Changing a nanobody against XisI

The target is the XisI protein from Cyanobacteriota: MDTCLKYQSLIKNVLQNQAEYRATIPDGYTCQLVFDDERGQYLVLDMGWNGDKYLHATPIHLSLIEGKVWIHYDDTEDGIATDLMAAGVSQEDIVLGFRHPKIRQHTGFAVA

The starting nanobody, numbered sequentially along its chain rather than by an antibody scheme, is: EVQLVESGGGLVQAGGSLRLSCVASGITLGKYASAWYRQPPGNERDWVATILEEDTWYADSVKGRFTVSRDNAKNTLYLQMNSLEPEDTATYYCWDNKGRIWGQGTLVTVSS

Folding the sequences together gives this model.
């Protein structure tokens, strides 16, 4: 319970900082945050037009499941796990969901 | 331009207290998470405490003995350390999620 509320707050704060950074990029795209505490889903979305090129993407998708922060997708240069750990999320509570389960045991992060 | 400067470290007897300070310049503390870390000699950097707005979280090893706080008027993060133990000997670093930077660190040595 305490870990769930802590991680919810930290996830939202880390993603809000990402949205602020992305908003400074003059590329014509809109950055949106979608936070669903009940389902434990936290997304950053990019969408819009740059000239005649359309974008709809989810650069960051995190889930909070049973006290673990799952990283399903992470398009950031330095890795969103770095920001999460610096804010106080334990490395053993982070799962690299985009890695095959058999590989996760070699990452130093949680396997599940 | 963005800078965090820790101070307040020193040599202290077990059972004693110290108050560490982290003064920020180039950014304004308060909106994003700020944290204290420590690196014991020959070991990896460990999370100590995080403050986000009015919420605080602590590592189990320091809970009840350490208190993190922030003075927005002085743009300063604090760590009050009570009932110090030799195992608290480390270089202490502050971090702020907005600036995504570390300070230079301040050494705390706790003698038995």
């Amino acid at each position: 319970m305490d870990t769930c509320l802590k991680y919810q707050s930290l996830i939202k704060n880390v993603l809000q900082n990402q949205a602020e950074y992305r908003a400074t990029i003059p590329d014509g795209y809109t950055c949106q945050l979608v936070f669903d505490d009940e389902r434990g889903q936290y997304l950053v979305l990019d969408m819009g037009w740059n000239g005649d090129k359309y974008l709809h993407a989810t650069p960051i998708h995190l889930s909070l499941i049973e006290g673990k922060v799952w990283i399903h997708y992470d398009d950031t240069e330095d890795g969103i796990a770095t920001d999460l750990m610096a804010a106080g999320v334990s490395q053993e509570d982070i799962v690299l969901g985009f890695r095959h389960p058999k590989i996760r045991q070699h990452t130093g992060f949680a396997v599940a | 331009e963005v800078q965090l400067v820790e101070s307040g470290g020193g040599l202290v007897q077990a059972g004693g207290s110290l108050r560490l300070s982290c003064v920020a310049s180039g950014i304004t503390l308060g909106k994003y998470a700020s944290a204290w870390y420590r690196q014991p000699p020959g070991n990896e950097r460990d999370w100590v405490a995080t403050i986000l707005e009015e919420d605080t979280w602590y590592a189990d090893s320091v809970k009840g003995r350490f208190t993190v706080s922030r003075d927005n008027a002085k743009n300063t993060l604090y760590l009050q350390m009570n009932s110090l133990e030799p195992e608290d000997t480390a270089t202490y670093y502050c971090w702020d999620n907005k600036g995504r930077i570390w300070g230079q660190g301040t050494l705390v040595t706790v003698s038995s």

All structures and outcomes here are computed predictions, untested by experiment.

The first mutant changes the nanobody's E to D at position 54, W to F at 57 and G to A at 99. It is predicted to perform far worse than the starting parent sequence, with no reliable placement on the target. Only W57, in CDR2, has steady contacts to lose, resting against target K6, S9 and L10. A smaller ring may cover that patch poorly.

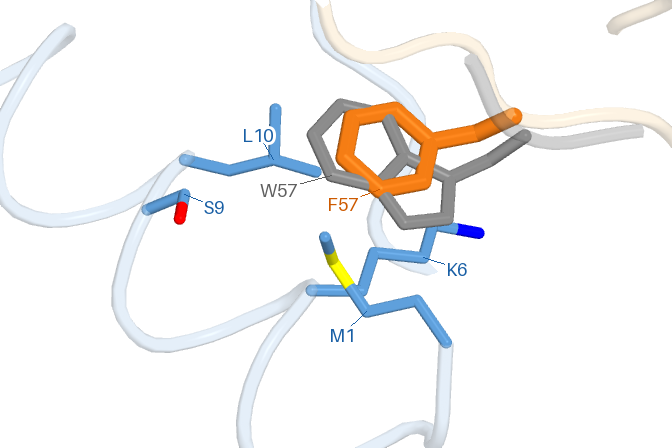
W to F at position 57, with the old side chain gray, the new one orange and target residues, including K6, S9 and L10, blue. Each close-up shows one of several predicted models, with close polar atoms joined by dashes; the text counts only contacts that most of the models share.

With A to M at position 35, N to L at 97 and R to V at 100, predicted affinity falls. Valine cannot keep the salt bridges from binder R100 to target D78 and D83. The nanobody settles into a different pose, with its M35 against target N50 and its L97 against target Y29, so the changes are hard to judge separately.

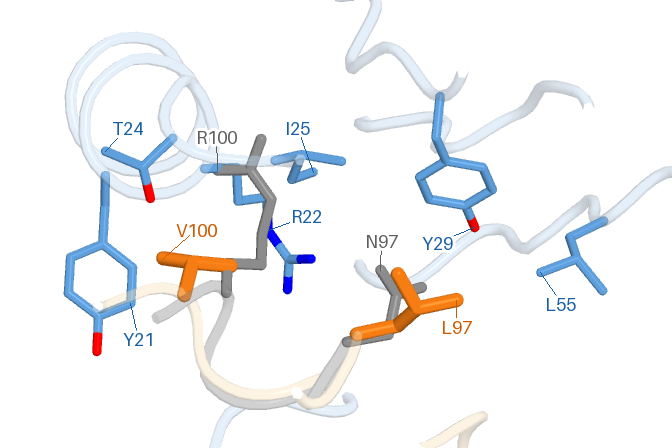
N to L at 97 and R to V at 100 near target Y21 and Y29, with the old binder overlaid on the new pose.

Next come Y to H at position 32 and R to N at 100, and modelled binding worsens. In CDR1, Y32 lies across target N13, Q16, N17 and E20. Histidine keeps the hydrogen bond to E20 but packs only against N17. Binder N100 replaces the arginine's salt bridges with a hydrogen bond to target D83, and binder K31 loses its bridge to target E20.

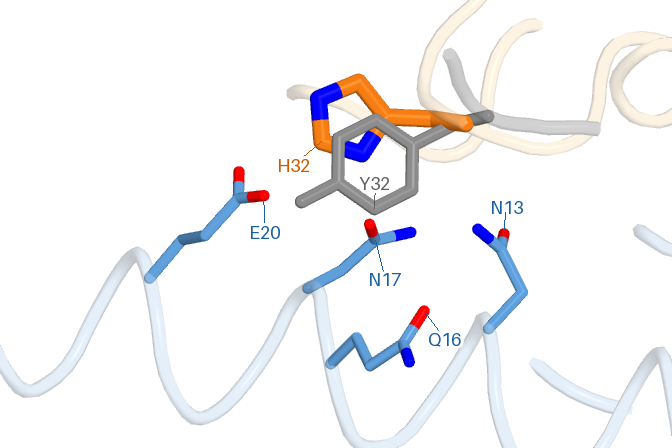
Y to H at position 32, beside target N13, Q16, N17 and E20.

Changing Y to N at position 32 and R to H at 100 makes predicted binding weaker. Binder N32 hydrogen bonds to target N13, and binder H100 to target D83. Although the nanobody's W95 and N97 gain contacts, these apparently do not repay the lost aromatic packing and charge pairing.

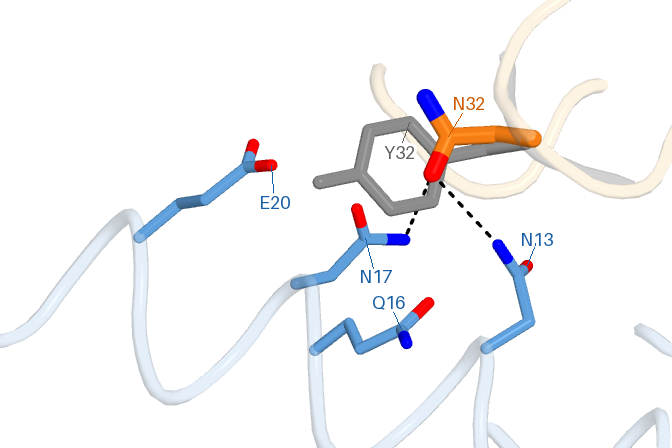
Y to N at position 32, with target N13, Q16, N17 and E20.

The mutant with Y to F at position 32 and R to N at 100 is predicted to perform better than the parent sequence, and replaces it. Phenylalanine gives up the hydrogen bond to target E20 but keeps the tyrosine's packing, while binder W95 and N97 add packing against target A87 and N17, respectively. Only position 32 separates this from the earlier H32 mutant, which suggests that covering this helix matters more than the hydrogen bond.

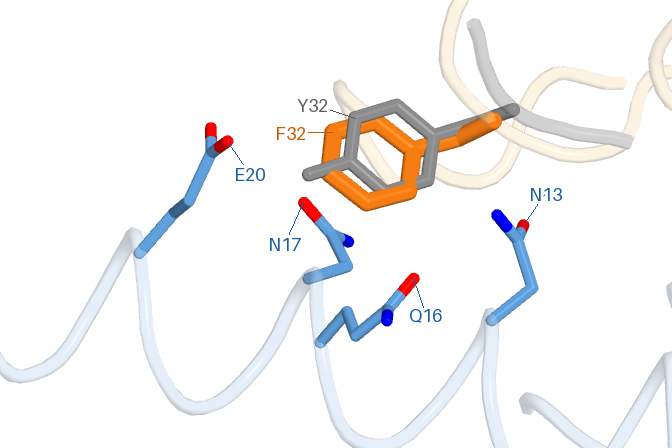
Y to F at position 32, alongside target N13, Q16, N17 and E20.

For F to Y at position 32, E to N at 53 and N to L at 97, predicted affinity rises sharply, and all three changes carry forward. Binder Y32 regains its hydrogen bond to target E20, while position 53 has no lasting contact before or after. In CDR3, N97 meets only target N17, whereas L97 drops a backbone hydrogen bond and nestles among target N13, V14, N17 and D83. Added nonpolar packing is a plausible reason for the gain, though leucine is not tested alone.

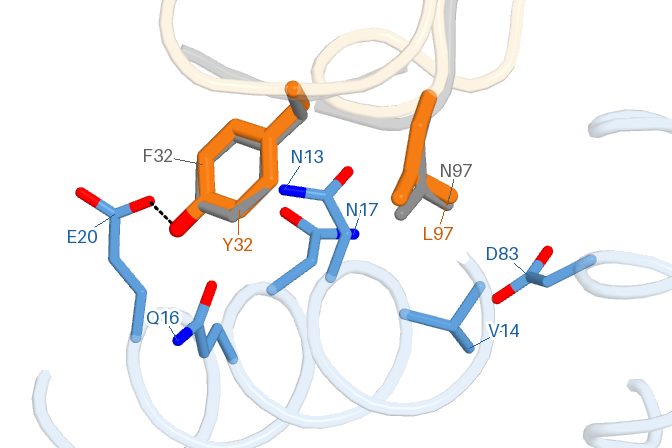
F to Y at 32 and N to L at 97, among target N13, V14, N17, E20 and D83.

The next changes are L to G at position 52, W to E at 95 and L to I at 97. Computed binding worsens greatly, and no trustworthy pose emerges. Glycine removes the side chain lying against target S9 and N13, and glutamate puts a charge where tryptophan covers target A86 and A87. Either could be costly, obscuring the subtler isoleucine change.

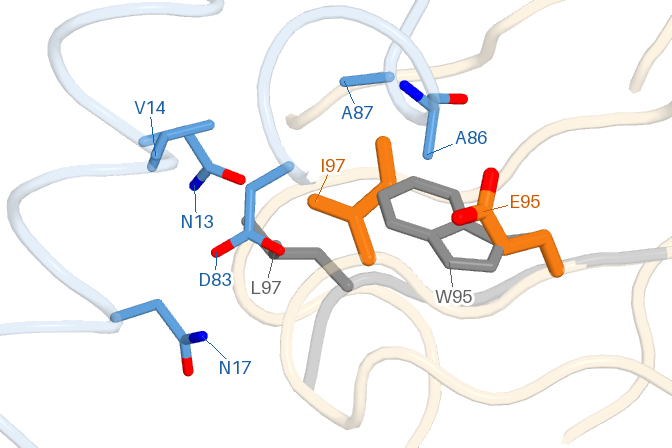
L to I at 97 and W to E at 95, overlaid on the earlier pose near target V14, N17, A86 and A87.

Changing T to G at position 50, D to V at 55 and N to L at 100 makes predicted binding much weaker and leaves the pose uncertain. In the parent sequence, T50 hydrogen bonds to the backbone of target A87, N100 bonds to target D83, and D55 only grazes target S9. The replacements lack polar side chains, which may explain the loss.

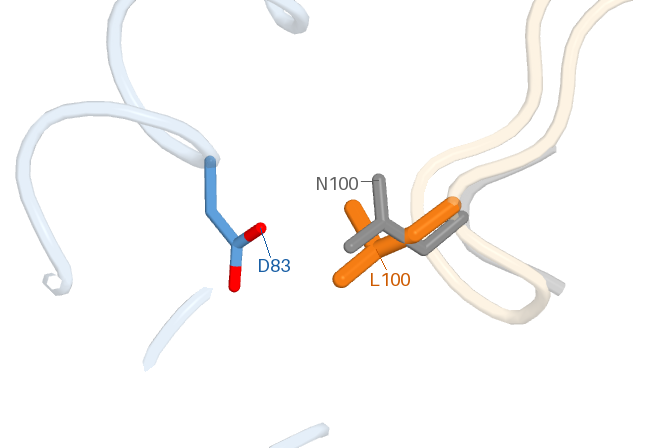
N to L at position 100, overlaid on the earlier pose beside target D83.

A mutant with W to F at position 57 and K to P at 98 is expected to perform far worse than the parent sequence. It has no dependable pose. The ring facing target K6, S9 and L10 shrinks again, while proline removes the charge that pairs with target E20 and may distort CDR3.

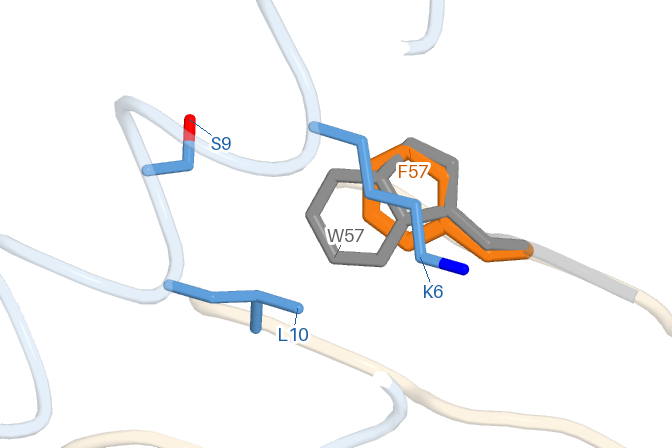
W to F at position 57, set on the earlier pose with target K6, S9 and L10.

With A to M at position 35, D to Y at 55 and W to D at 57, predicted affinity falls steeply, and the complex is unresolved. Aspartate offers little of the broad surface that binder W57 lays over target K6, S9 and L10. Binder A35 and D55 merely brush target A86 and S9, but larger residues there may not fit.

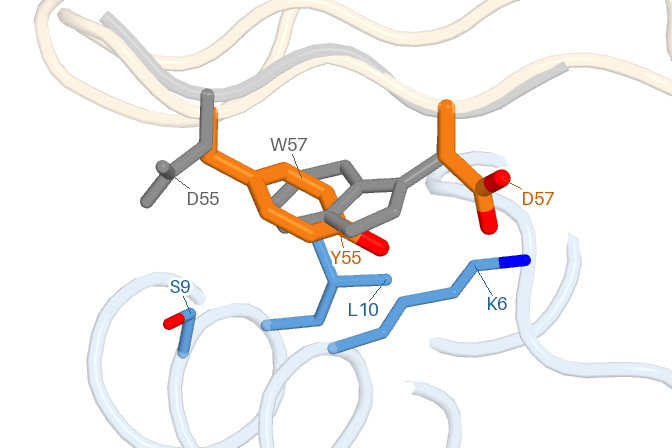
W to D at 57 and D to Y at 55, set on the earlier pose near target K6, S9 and L10.

Now Y becomes L at position 32 and L becomes G at 52. Modelled binding worsens severely, without a credible pose. Both original side chains press on the target helix around N13, so losing a flat ring at one position and the whole side chain at the other probably uncovers much of it.

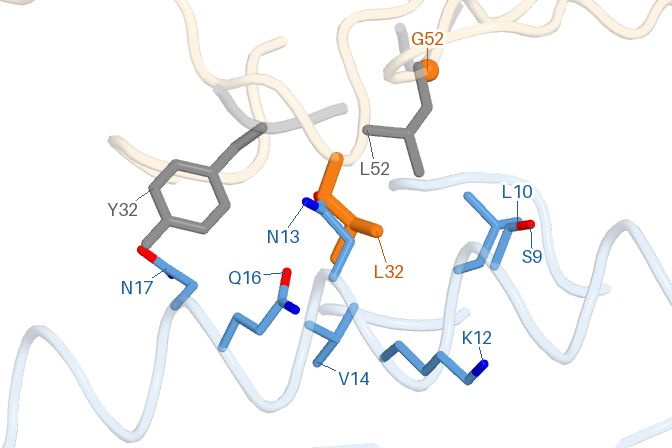
Y to L at 32 and L to G at 52, overlaid on the earlier pose by target S9, N13, Q16 and N17.

Changing K to R at position 31 and L to F at 97 makes predicted binding far weaker, with no settled placement. Arginine retains the charge that binder K31 offers target E20, but has a different shape. Phenylalanine stays hydrophobic, but may be too bulky for the leucine's space between target V14 and D83.

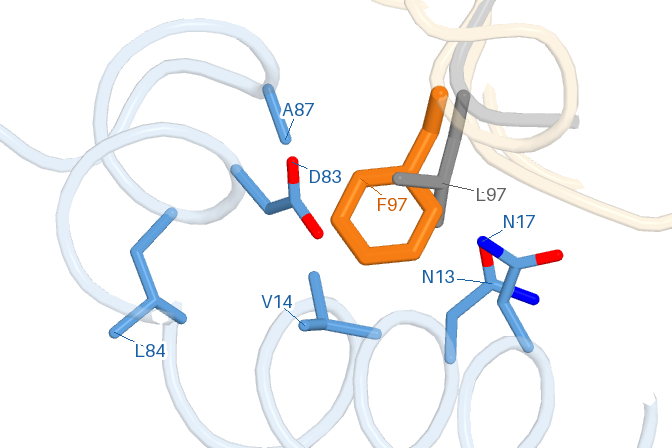
L to F at position 97, placed on the earlier pose among target N13, V14, N17 and D83.

The mutant with Y to R at position 32, A to S at 35 and T to S at 50 performs far worse than the parent sequence in the prediction. The nanobody adopts another pose, where both new serines hydrogen bond to target N50. Its R32 leaves the tyrosine's helix and pairs with target D46 and D75, close to the like charge of target R22. New salt bridges need not mean a better design.

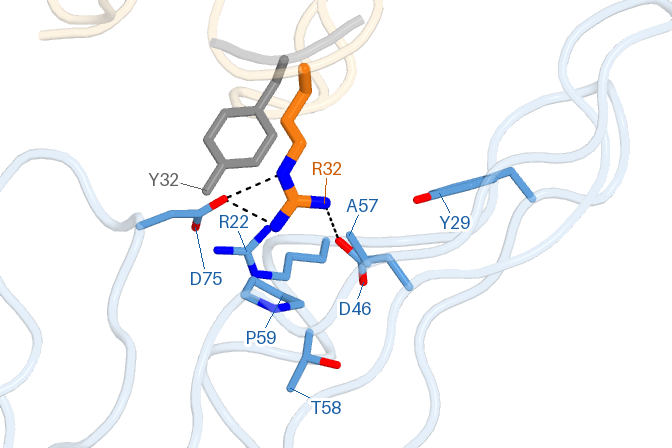
Y to R at position 32 near target R22, D46, P59 and D75, with the old binder overlaid on the new pose.

For Y to F at position 32, S to N at 34 and N to R at 100, predicted affinity rises, and this mutant becomes the parent sequence. Binder R100 swaps a hydrogen bond for salt bridges to target D78 and D83, and also packs against D83. Binder F32 keeps the ring's packing without the bond to target E20, and binder L97 gains a backbone hydrogen bond to target N17. Position 34 makes no steady contact. Restored charge pairing may help, but its share is not isolated.

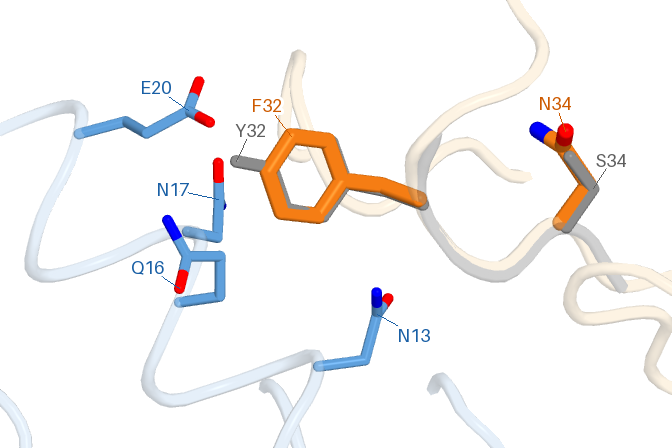
Y to F at 32 and S to N at 34, with target N13, Q16, N17 and E20.

Next are K to R at position 31, F to I at 32 and A to G at 33. Computed binding worsens greatly, and the pose becomes unreliable. The backbones of binder K31 and A33 hydrogen bond to target N13. Removing the ring between them and adding a flexible glycine could loosen this stretch of CDR1.

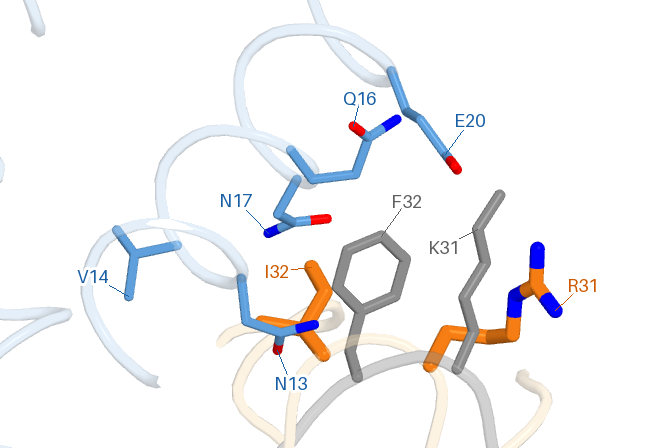
F to I at 32 and K to R at 31, overlaid on the earlier pose near target N13, N17 and E20.

Changing F to R at position 32, A to N at 35 and L to R at 52 makes predicted binding much weaker, with no convincing pose. Long, charged side chains replace the hydrophobic ones lying along the target helix from S9 to E20, and are probably harder to bury there.

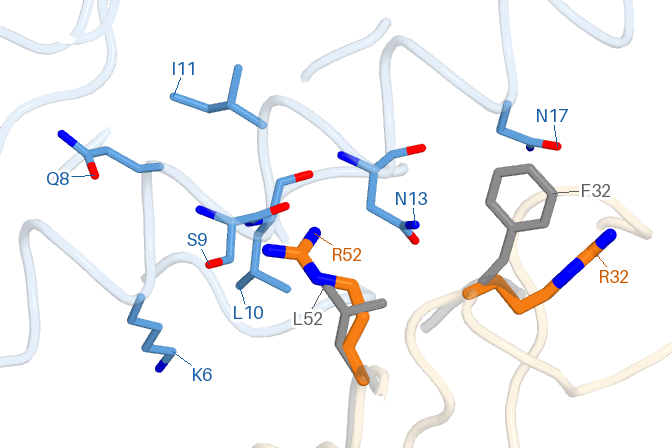
F to R at 32 and L to R at 52, set on the earlier pose by target S9, N13 and N17.

A mutant with K to Y at position 31 and A to H at 33 is predicted to perform far worse than the parent sequence. It cannot be placed with confidence. Tyrosine lacks the charge for a salt bridge to target E20, and histidine may crowd the spot where the binder's backbone approaches target N13.

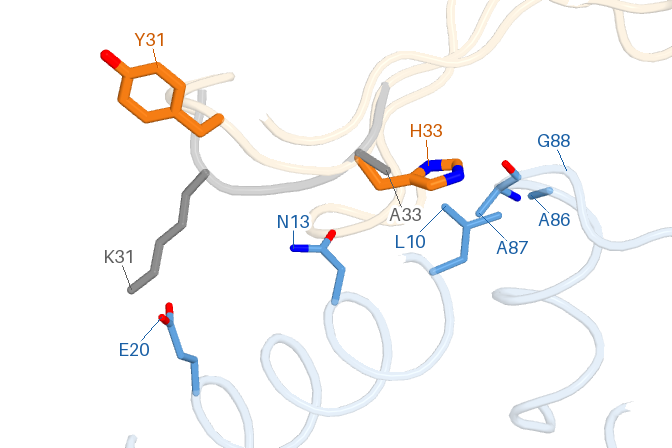
A to H at 33 and K to Y at 31, placed on the earlier pose near target L10, N13, E20 and A87.

With K to H at position 31, F to Y at 32 and L to K at 97, expected affinity falls sharply, and no clear pose remains. Tyrosine is tolerated in earlier parent sequences, so the likelier causes are weaker charge pairing with target E20 and a lysine forced against hydrophobic target V14.

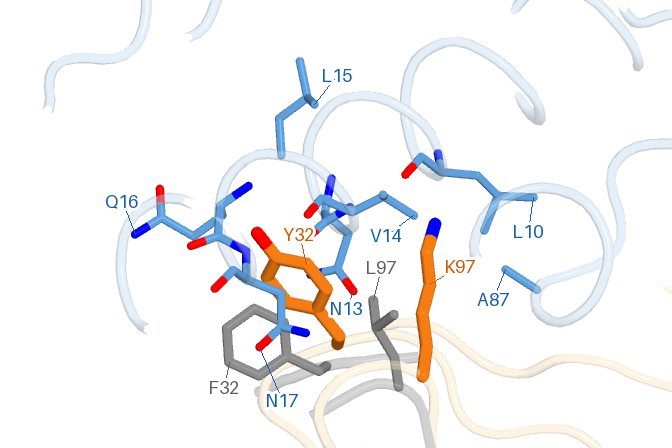
L to K at 97 and F to Y at 32, overlaid on the earlier pose with target N13, V14, Q16 and N17.

When F becomes P at position 32, D becomes S at 55 and K becomes L at 98, modelled binding worsens severely, leaving the pose in doubt. Proline removes the aromatic face and may bend CDR1, while leucine cannot reproduce the salt bridge from binder K98 to target E20.

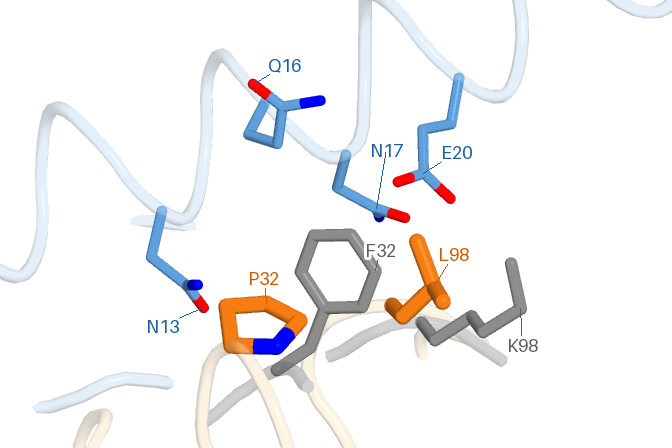
F to P at 32 and K to L at 98, set on the earlier pose beside target N13, Q16, N17 and E20.

The best design overall differs from the start by Y to F at position 32, S to N at 34, E to N at 53 and N to L at 97. It is predicted to bind far better than the start, through a confidently modelled interface. Its sequence is: EVQLVESGGGLVQAGGSLRLSCVASGITLGKFANAWYRQPPGNERDWVATILNEDTWYADSVKGRFTVSRDNAKNTLYLQMNSLEPEDTATYYCWDLKGRIWGQGTLVTVSS

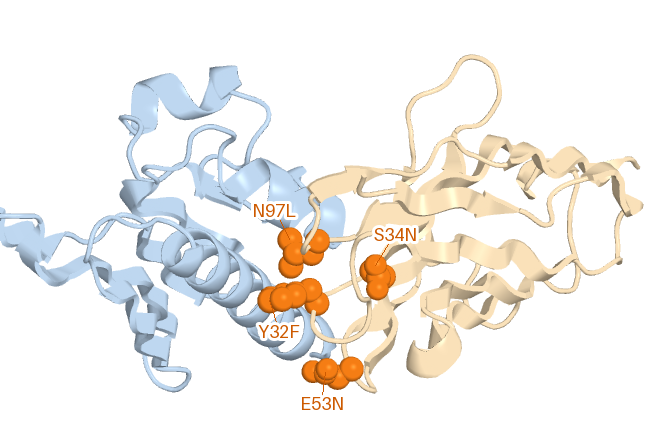
The whole final complex, with the target pale blue, the binder pale orange and side chains that differ from the start as orange spheres.

The predictions favor a binder that covers this largely helical site with well-fitted hydrophobic side chains. That means phenylalanine or tyrosine at position 32 over target N13, Q16, N17 and E20, leucine at 97 between target V14 and D83, and L52 and W57 along the target stretch from K6 to N13. Binder W95 covers target A86 and A87. Framework residues Y37 and W47 also sit in the interface, though neither is varied.

They also favor positive charges opposite the target's acids, with binder K31 and K98 facing target E20 and binder R100 facing target D78 and D83, although asparagine is tolerated at 100. Hydrogen bonds complete the fit, from the binder's backbone at 31 and 33 to target N13, and from its T50 to the backbone of target A87.

The predictions disfavor mutants that shrink residues 52 or 57, enlarge 33, put charges at the packing positions or bring glycine or proline into the contacts. Even isoleucine and phenylalanine at 97 appear only in much poorer mutants. Because these changes all arrive alongside others, each is a reason for caution rather than a proven cause.